The target, a GNAT acetyltransferase domain protein from Treponema: MNHLSVILKSKNLQLRPITESDTDMIVLWRNKEDVRKNFLYREVFTSKIHQTWLKEKVFTGKVVQFIIEIPSINGDFIPIGSVYLRDIDYDNSSAEFGIFIGDESAHSKGIGSESAKLILNYGHTQLGLHRIFLRLIADNVAAYKAYRKAGFITEGIFRDMKKIDGKFIDIMFMSSIVE

The starting nanobody: QVQLQESGGGLVQAGGSLRLSCAASGNTDDINVMGWYRQAPGKERELVASITGLGFTEYADSVKGRFTISRDNAKNTVYLQMNSLKPEDTAVYYCAALVLYTDSGLIIVTDSEIYWGQGTQVTVSS

Here is the predicted structure of the unmutated complex.
Amino acid sequence: MNHLSVILKSKNLQLRPITESDTDMIVLWRNKEDVRKNFLYREVFTSKIHQTWLKEKVFTGKVVQFIIEIPSINGDFIPIGSVYLRDIDYDNSSAEFGIFIGDESAHSKGIGSESAKLILNYGHTQLGLHRIFLRLIADNVAAYKAYRKAGFITEGIFRDMKKIDGKFIDIMFMSSIVE
Amino acid sequence: QVQLQESGGGLVQAGGSLRLSCAASGNTDDINVMGWYRQAPGKERELVASITGLGFTEYADSVKGRFTISRDNAKNTVYLQMNSLKPEDTAVYYCAALVLYTDSGLIIVTDSEIYWGQGTQVTVSS
Repeated sequence: MNHLSVILKSKNLQLRPITESDTDMIVLWRNKEDVRKNFLYREVFTSKIHQTWLKEKVFTGKVVQFIIEIPSINGDFIPIGSVYLRDIDYDNSSAEFGIFIGDESAHSKGIGSESAKLILNYGHTQLGLHRIFLRLIADNVAAYKAYRKAGFITEGIFRDMKKIDGKFIDIMFMSSIVE
Repeated sequence: QVQLQESGGGLVQAGGSLRLSCAASGNTDDINVMGWYRQAPGKERELVASITGLGFTEYADSVKGRFTISRDNAKNTVYLQMNSLKPEDTAVYYCAALVLYTDSGLIIVTDSEIYWGQGTQVTVSS
């Protein structure tokens, strides 16, 4: 299936496929401190890094990535973040989920949970994925609650799994598994 | 079909406050965004404020800091709290609801329709 043409919709938002024209916006979002603090990898994000990711991972089907958009009353859509399934492994029917929301005013409004629900449903039903998992910084309570609401179940906490900004941090794993 | 019923308009002195309400009925599950427009005599209708079902808001520059839009999704009602009113705010205020139509299937070509209330007069005297 050509996932690059699929748009996923709920009442409150839509997920459209990422394109090369989103590069500047993605770079801007990924370098904001309120976004960076939730990532396991915090190197400076560049257009070249993103375009390599698009070419080698997204356009080859190893990653399925969407732009999260909300409607405006004038009928347009406003991009506010991105959600993706990476490292898609069809042999084991698994992938890793990721999300970031670049507009701070959109945090805590249920966008993360609703976006996660949409891409989980797509990944499980259209891509045939059995297991979709995520990793998060263990003390990120807001992300944990959003993922729980989306249907992710905690698998465990890996102590001192990452060293970020000179500090060892615990990493929580969560997953969605379907029968 | 969506029907919109405004209330709360009236006459108020400059510096005063009013609260507009707009209740939606009909096919309200299809409503994506609600908001308020206004039209002063001899002018084009302009956006005042809008709010999505998730609470994302937009405001005209002329009302930022003075007006607050809010939404009660259970009642399908949107409110506009108008503070520090100025004579320039005098207008007919229209409630609006944007409906986005979707096709079935994985690829959706979105059409849209905006529904309007009948309007409520707000008059701010000096």

The site comprised the target's N-terminal stretch from Ser5 to Gln14, a strand-and-loop segment from Ile70 to Ile78, and a loop-and-helix patch from Asp103 to Ile111. All outcomes here are predictions drawn from modeled complexes, and no structure or affinity was measured. Nanobody numbering is sequential.

The starting design, the initial lead, had no reliable pose, so Met34 in CDR1 and Leu54 in CDR2 had no assignable partners. M34L and L54H together shifted predicted binding unfavorably. The pose stayed unresolved, leaving the loss unexplained.

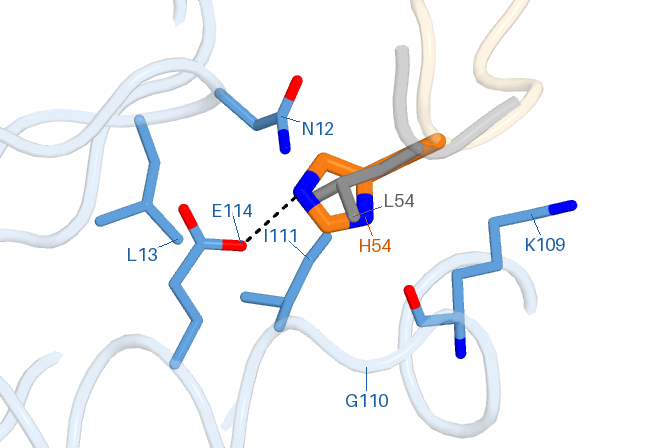
L54H near target Asn12, Lys109 and Ile111, with the old side chain gray, the new one orange and the target blue. Here and below, any dashes link polar atoms that lie close in one sampled model; the description keeps to bonds found in a majority of the models.

T28W and M34V changed CDR1, again with no known contacts to lose. The computed verdict was neutral, and the current lead stayed. Trp28 found no lasting partner, and Val34 only grazed target Ile73.

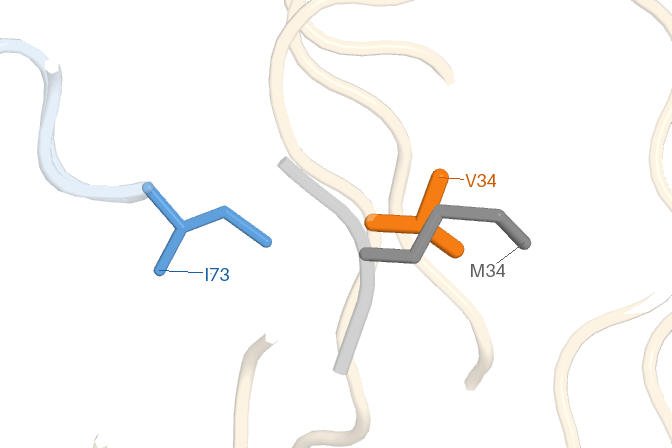
M34V beside target Ile73.

G53N in CDR2 and A96K in CDR3 enlarged small residues of the same unplaced design. The predicted grip tightened, and this candidate became the current lead. Asn53 brushed target Asn12, while Lys96 lay against target Ile73 and hydrogen-bonded to its backbone. Lysine offers both a hydrocarbon stem and a donor tip, which may have helped anchor that loop.

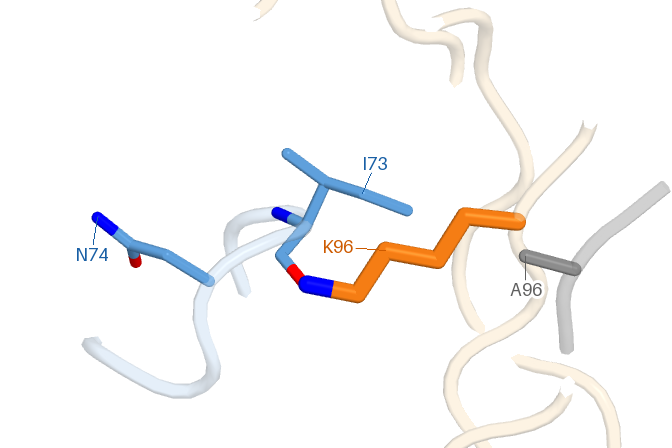
A96K with target Ile73 and Asn74.

Next came F56Y in CDR2 with I107Q and V109P in CDR3. Phe56 had rested on target Ile70 and Asp103, Ile107 had skimmed target Ile7, and Val109 had no steady partner. The mutant was expected to bind more avidly, and all three mutations were kept. Tyr56 extended the packing to target Ile80 and Ala106 and hydrogen-bonded to Asp103, plausibly because its hydroxyl suits a carboxylate. Gln107 paired backbones with target Ile7, and Pro109 grazed target Lys9. Nanobody Asn53 and Ile108 also gained hydrogen bonds, so the credit could not be apportioned.

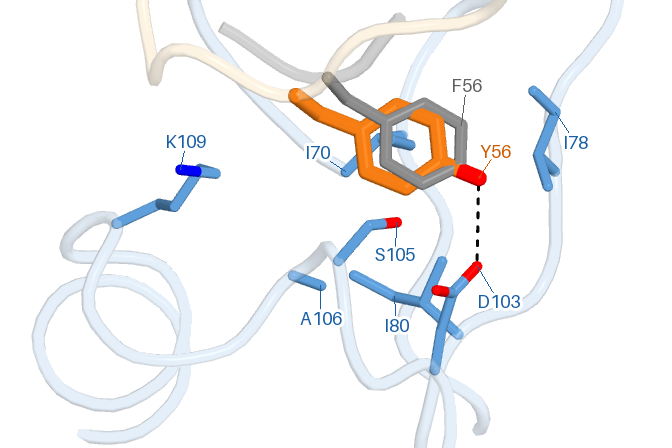
F56Y among target Ile70, Ile80, Asp103 and Ala106.

G35M and Q107W replaced a CDR1 glycine that just reached target Ile73 and the glutamine paired with target Ile7. Predicted binding shifted sharply for the worse. No dependable pose remained, perhaps because one or both larger side chains lacked room.

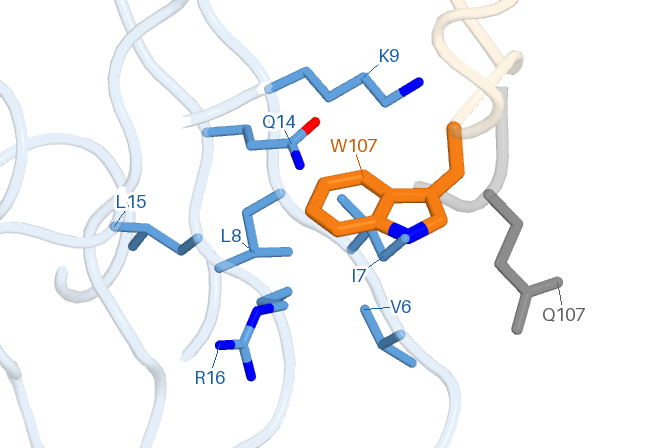
Q107W laid onto the earlier design's pose, near target Val6, Ile7 and Leu8.

S50N and N53S altered CDR2, where Ser50 sat against target Ile73 and Asn53 hydrogen-bonded to target Asn12. The modeled verdict was a large loss, and the pose became uncertain. Asparagine may have crowded Ile73, or serine may have fallen short of Asn12.

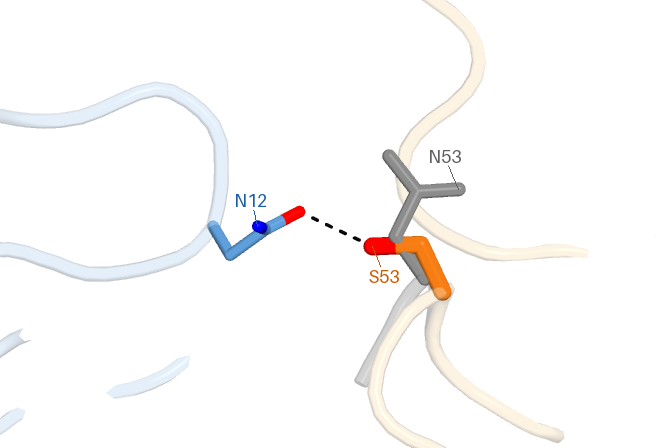
N53S beside target Asn12.

L54F and L106P followed. Leu54 had touched target Asn12 and Ile111, and Leu106 in CDR3 had nestled among target Val6, Leu8, Tyr122 and Gln126. The computed grip tightened, making this the current lead. Phe54 added target Ile70 and Lys109 to its partners, suggesting that a broad ring filled the patch better. Pro106 gave up the leucine's packing and took over the backbone bond to Ile7 from Gln107.

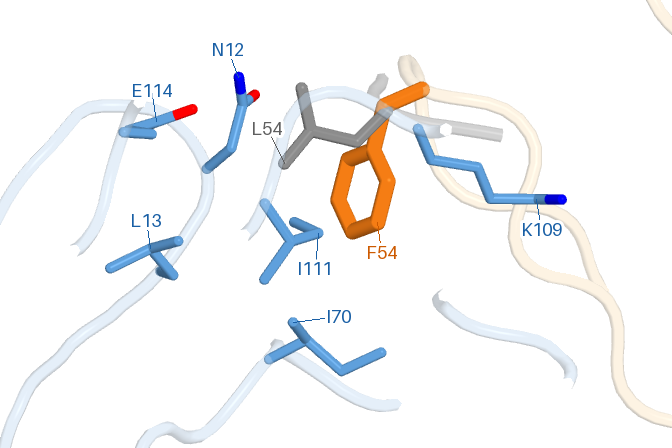
L54F among target Asn12, Ile70, Lys109 and Ile111.

L98I and T102A modified CDR3 residues resting on target Gly75 and Ser10, respectively. This mutant was predicted to bind less avidly than the current lead. Ile98 met target Ile73 instead, and Ala102, probably too short, lost its contact.

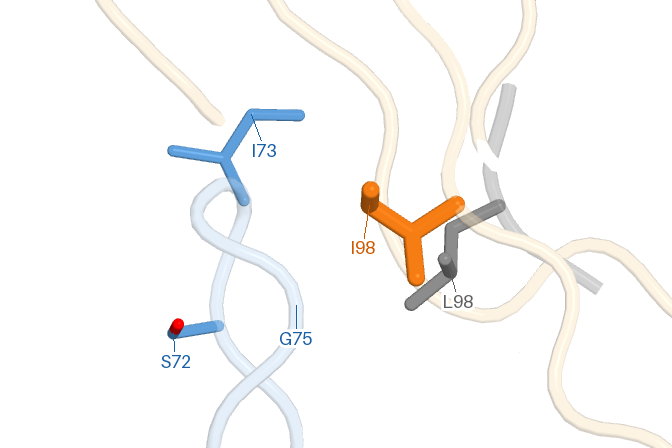
L98I near target Ser72, Ile73 and Gly75.

F54T and L98M replaced the ring spanning target Asn12, Ile70, Lys109 and Ile111, and the leucine on target Gly75. Modeled binding took a strongly unfavorable turn. Met98 reached target Ile73, but Thr54 retained only Asn12, likely being too small and polar to cover the isoleucines.

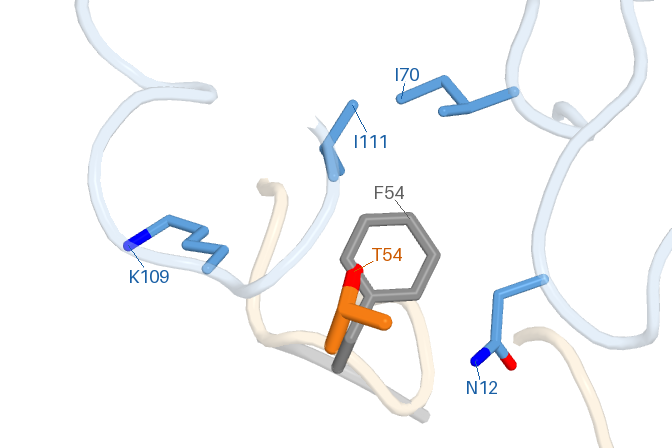
F54T with target Asn12, Ile70, Lys109 and Ile111.

E113T and I114K changed CDR3 residues with no stable hold on the target. The predicted verdict was a gain, and both entered the current lead. Neither new residue made a steady contact either. The added positive charge or a change in loop shape might have mattered, but the contacts offered no explanation.

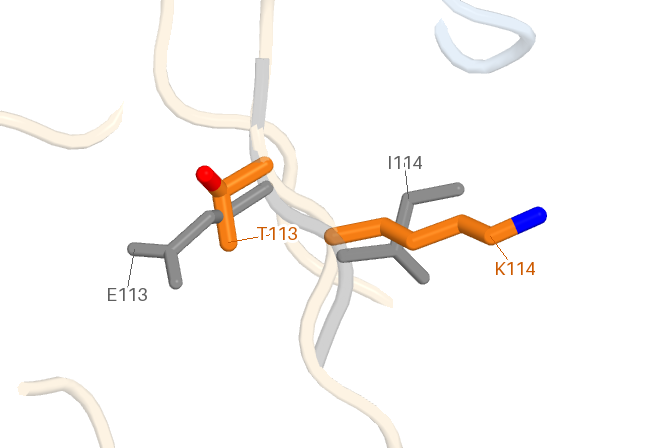
E113T and I114K, with no target residue close enough to draw.

T52W in CDR2 and Q107T replaced residues that lightly touched target Pro71 and Ser5, respectively. The predicted grip loosened greatly. Trp52 covered target Ile70, Pro71 and Ile78 and bonded to the Pro71 backbone, while Thr107 grazed target Ile7. However, nanobody Val33, Ser50 and Leu100 lost packing. The bulky indole may have displaced its neighbors, a reminder that new contacts can cost existing ones.

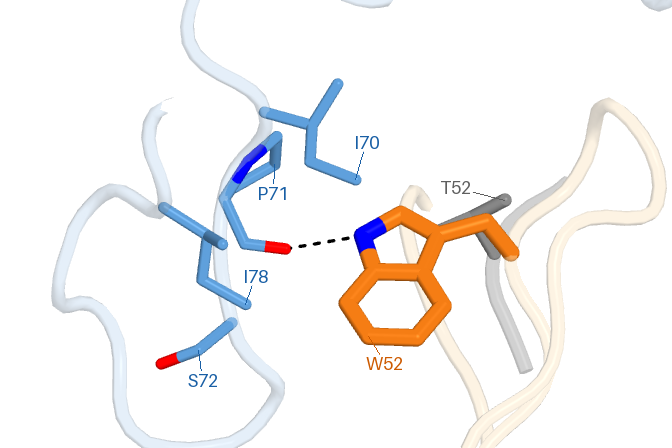
T52W against target Ile70, Pro71 and Ile78.

T28I in CDR1 and D111S in CDR3 involved residues without regular target partners. The mutant was expected to bind about as avidly as the current lead, which was retained. Both positions stayed unengaged, although nanobody Asp29 and Leu100 lost contacts.

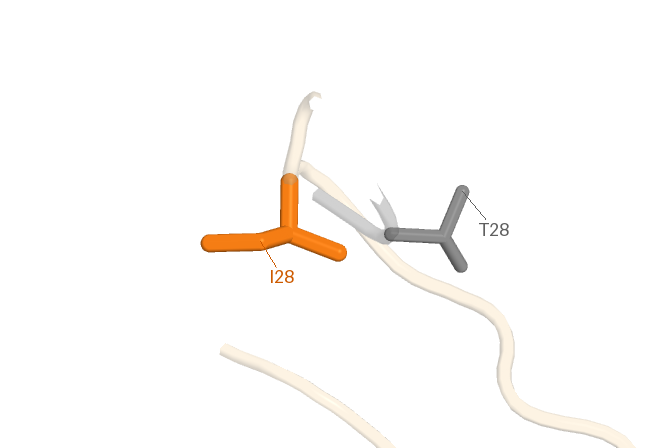
T28I, with no target residue within drawing range.

F54L, K96A and Q107I restored the starting residues in place of the ring on the target's Ile70–Ile111 patch, the lysine holding target Ile73 and the glutamine skimming target Ser5. Computed binding shifted very unfavorably. Leu54 lost target Ile70 and Lys109, Ala96 barely reached Ile73, and Ile107 found no partner. CDR3 bonds to target Lys9 and Gln14 also disappeared. This supported the value of Phe54 and Lys96 without isolating either.

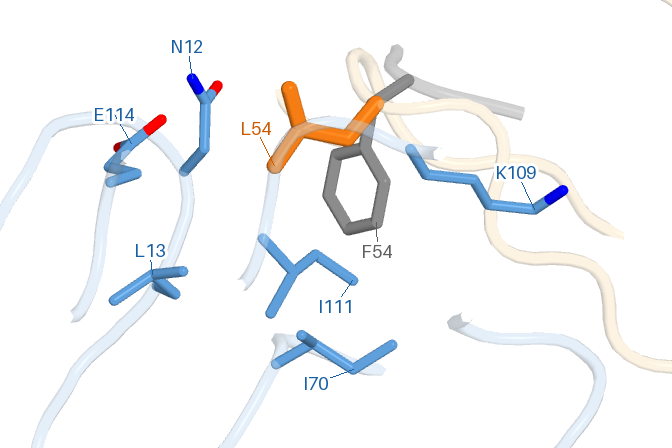
F54L near target Asn12, Ile70, Lys109 and Ile111.

D29H and D30H in CDR1 were combined with G105E in CDR3. Both aspartates had bonded through their backbones to target Lys11, and the glycine likewise to target Lys9. The computed verdict was neutral, so none was adopted. His30 engaged Lys11 and hydrogen-bonded to target Asn12, possibly offsetting the contacts lost at His29, Glu105 and neighboring CDR3 residues.

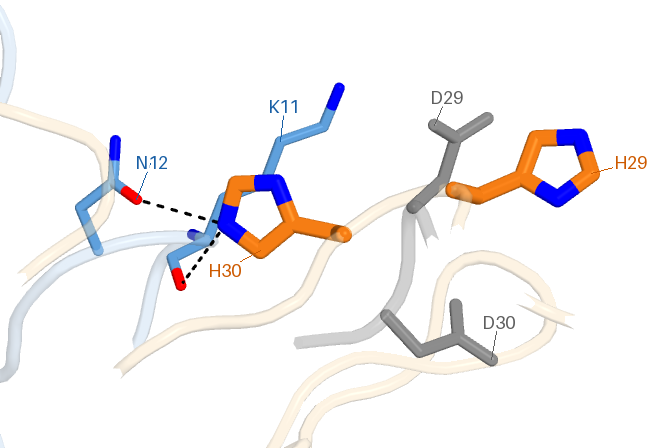
D29H and D30H beside target Lys11 and Asn12.

S104G and P106V removed a serine hydrogen-bonded to target Lys9 and the proline paired with target Ile7. The modeled grip loosened. Neither replacement held the target, and nanobody Gly105 and Ile108 lost their bonds to Lys9. Adding glycine while removing proline probably made CDR3 more flexible.

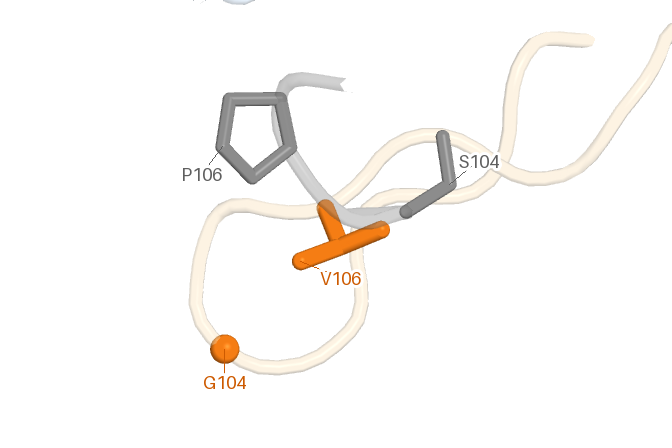
S104G and P106V, with the old binder laid onto the new pose and no target residue near enough to show.

F54Y, L98F and P109T changed the ring on the target's Ile70–Ile111 patch, a leucine now modeled against target Ile73, and a proline grazing target Lys9. The mutant was predicted to bind far less avidly. Tyr54 bonded to target Glu114 but lost Lys109, Phe98 spread over target Pro71, Ile73 and Gly75, and Thr109 disengaged. Nanobody Tyr56 lost its bond to target Asp103, so the larger side chains may have nudged CDR2 out of place.

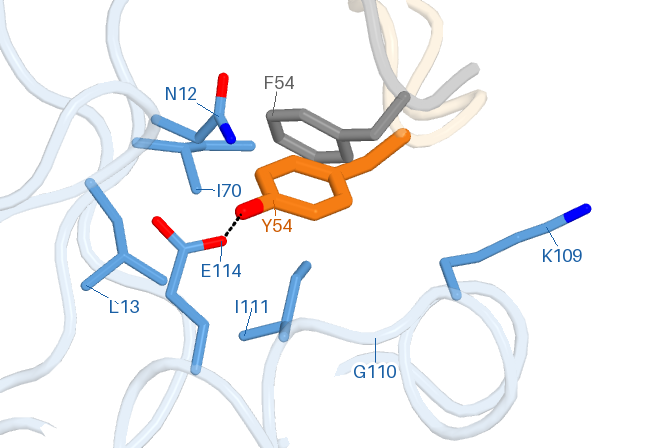
F54Y among target Asn12, Ile70, Ile111 and Glu114.

D29Y, N32S and V33I reworked CDR1, where Asp29 and Asn32 bonded to target Lys11 and Val33 leaned on target Pro71 and Ile73. Predicted binding shifted steeply downward. Tyr29 and Ser32 kept those bonds, while Ile33 traded Pro71 for target Ser72. CDR3 residues 104 to 106 lost their bonds to target Lys9 and Ile7, suggesting a disturbance that spread between loops.

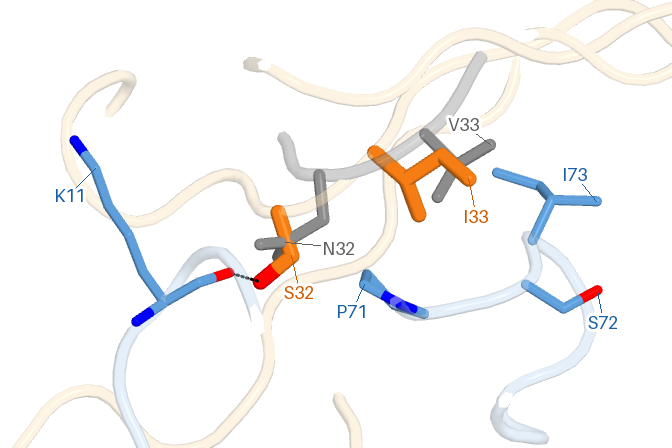
N32S and V33I near target Lys11, Pro71, Ser72 and Ile73.

The best design carried G53N, L54F, F56Y, A96K, L106P, I107Q, V109P, E113T and I114K, with a confidently modeled interface and far better predicted binding than the start: QVQLQESGGGLVQAGGSLRLSCAASGNTDDINVMGWYRQAPGKERELVASITNFGYTEYADSVKGRFTISRDNAKNTVYLQMNSLKPEDTAVYYCKALVLYTDSGPQIPTDSTKYWGQGTQVTVSS

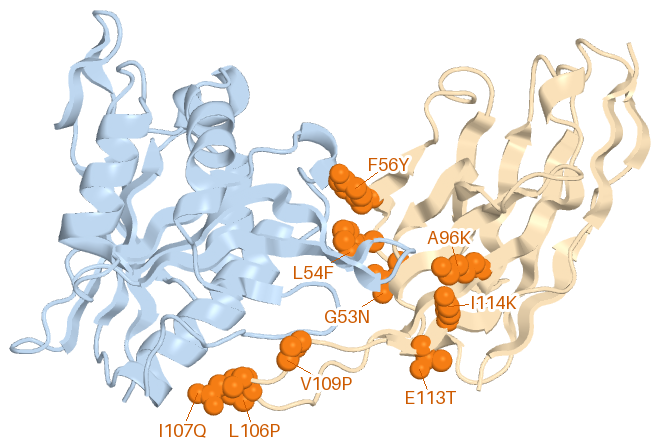
The final complex, with the target pale blue, the nanobody pale orange and side chains that differ from the start as orange spheres.

Against this target, the predictions favored aromatic CDR2 side chains: Phe54 over target Ile70, Lys109 and Ile111, and Tyr56 offering a hydroxyl to target Asp103, with the amide of Asn53 meeting target Asn12. They favored surrounding target Ile73 with nanobody Val33, Tyr37, Leu47, Ser50 and Leu98, plus the long donor side chain of Lys96. Along the target's N-terminal stretch, they favored hydrogen bonds from CDR1 to Lys11 and from a CDR3 containing Ser104 and Pro106 to Ile7 and Lys9.

The predictions disfavored candidates that replaced Phe54 or Leu98, added bulk at nanobody positions 33, 35, 50 or 52, or removed the CDR3 prolines. Because mutations always came in combination, these are cautions about groups of changes, and any single residue's share remains an inference.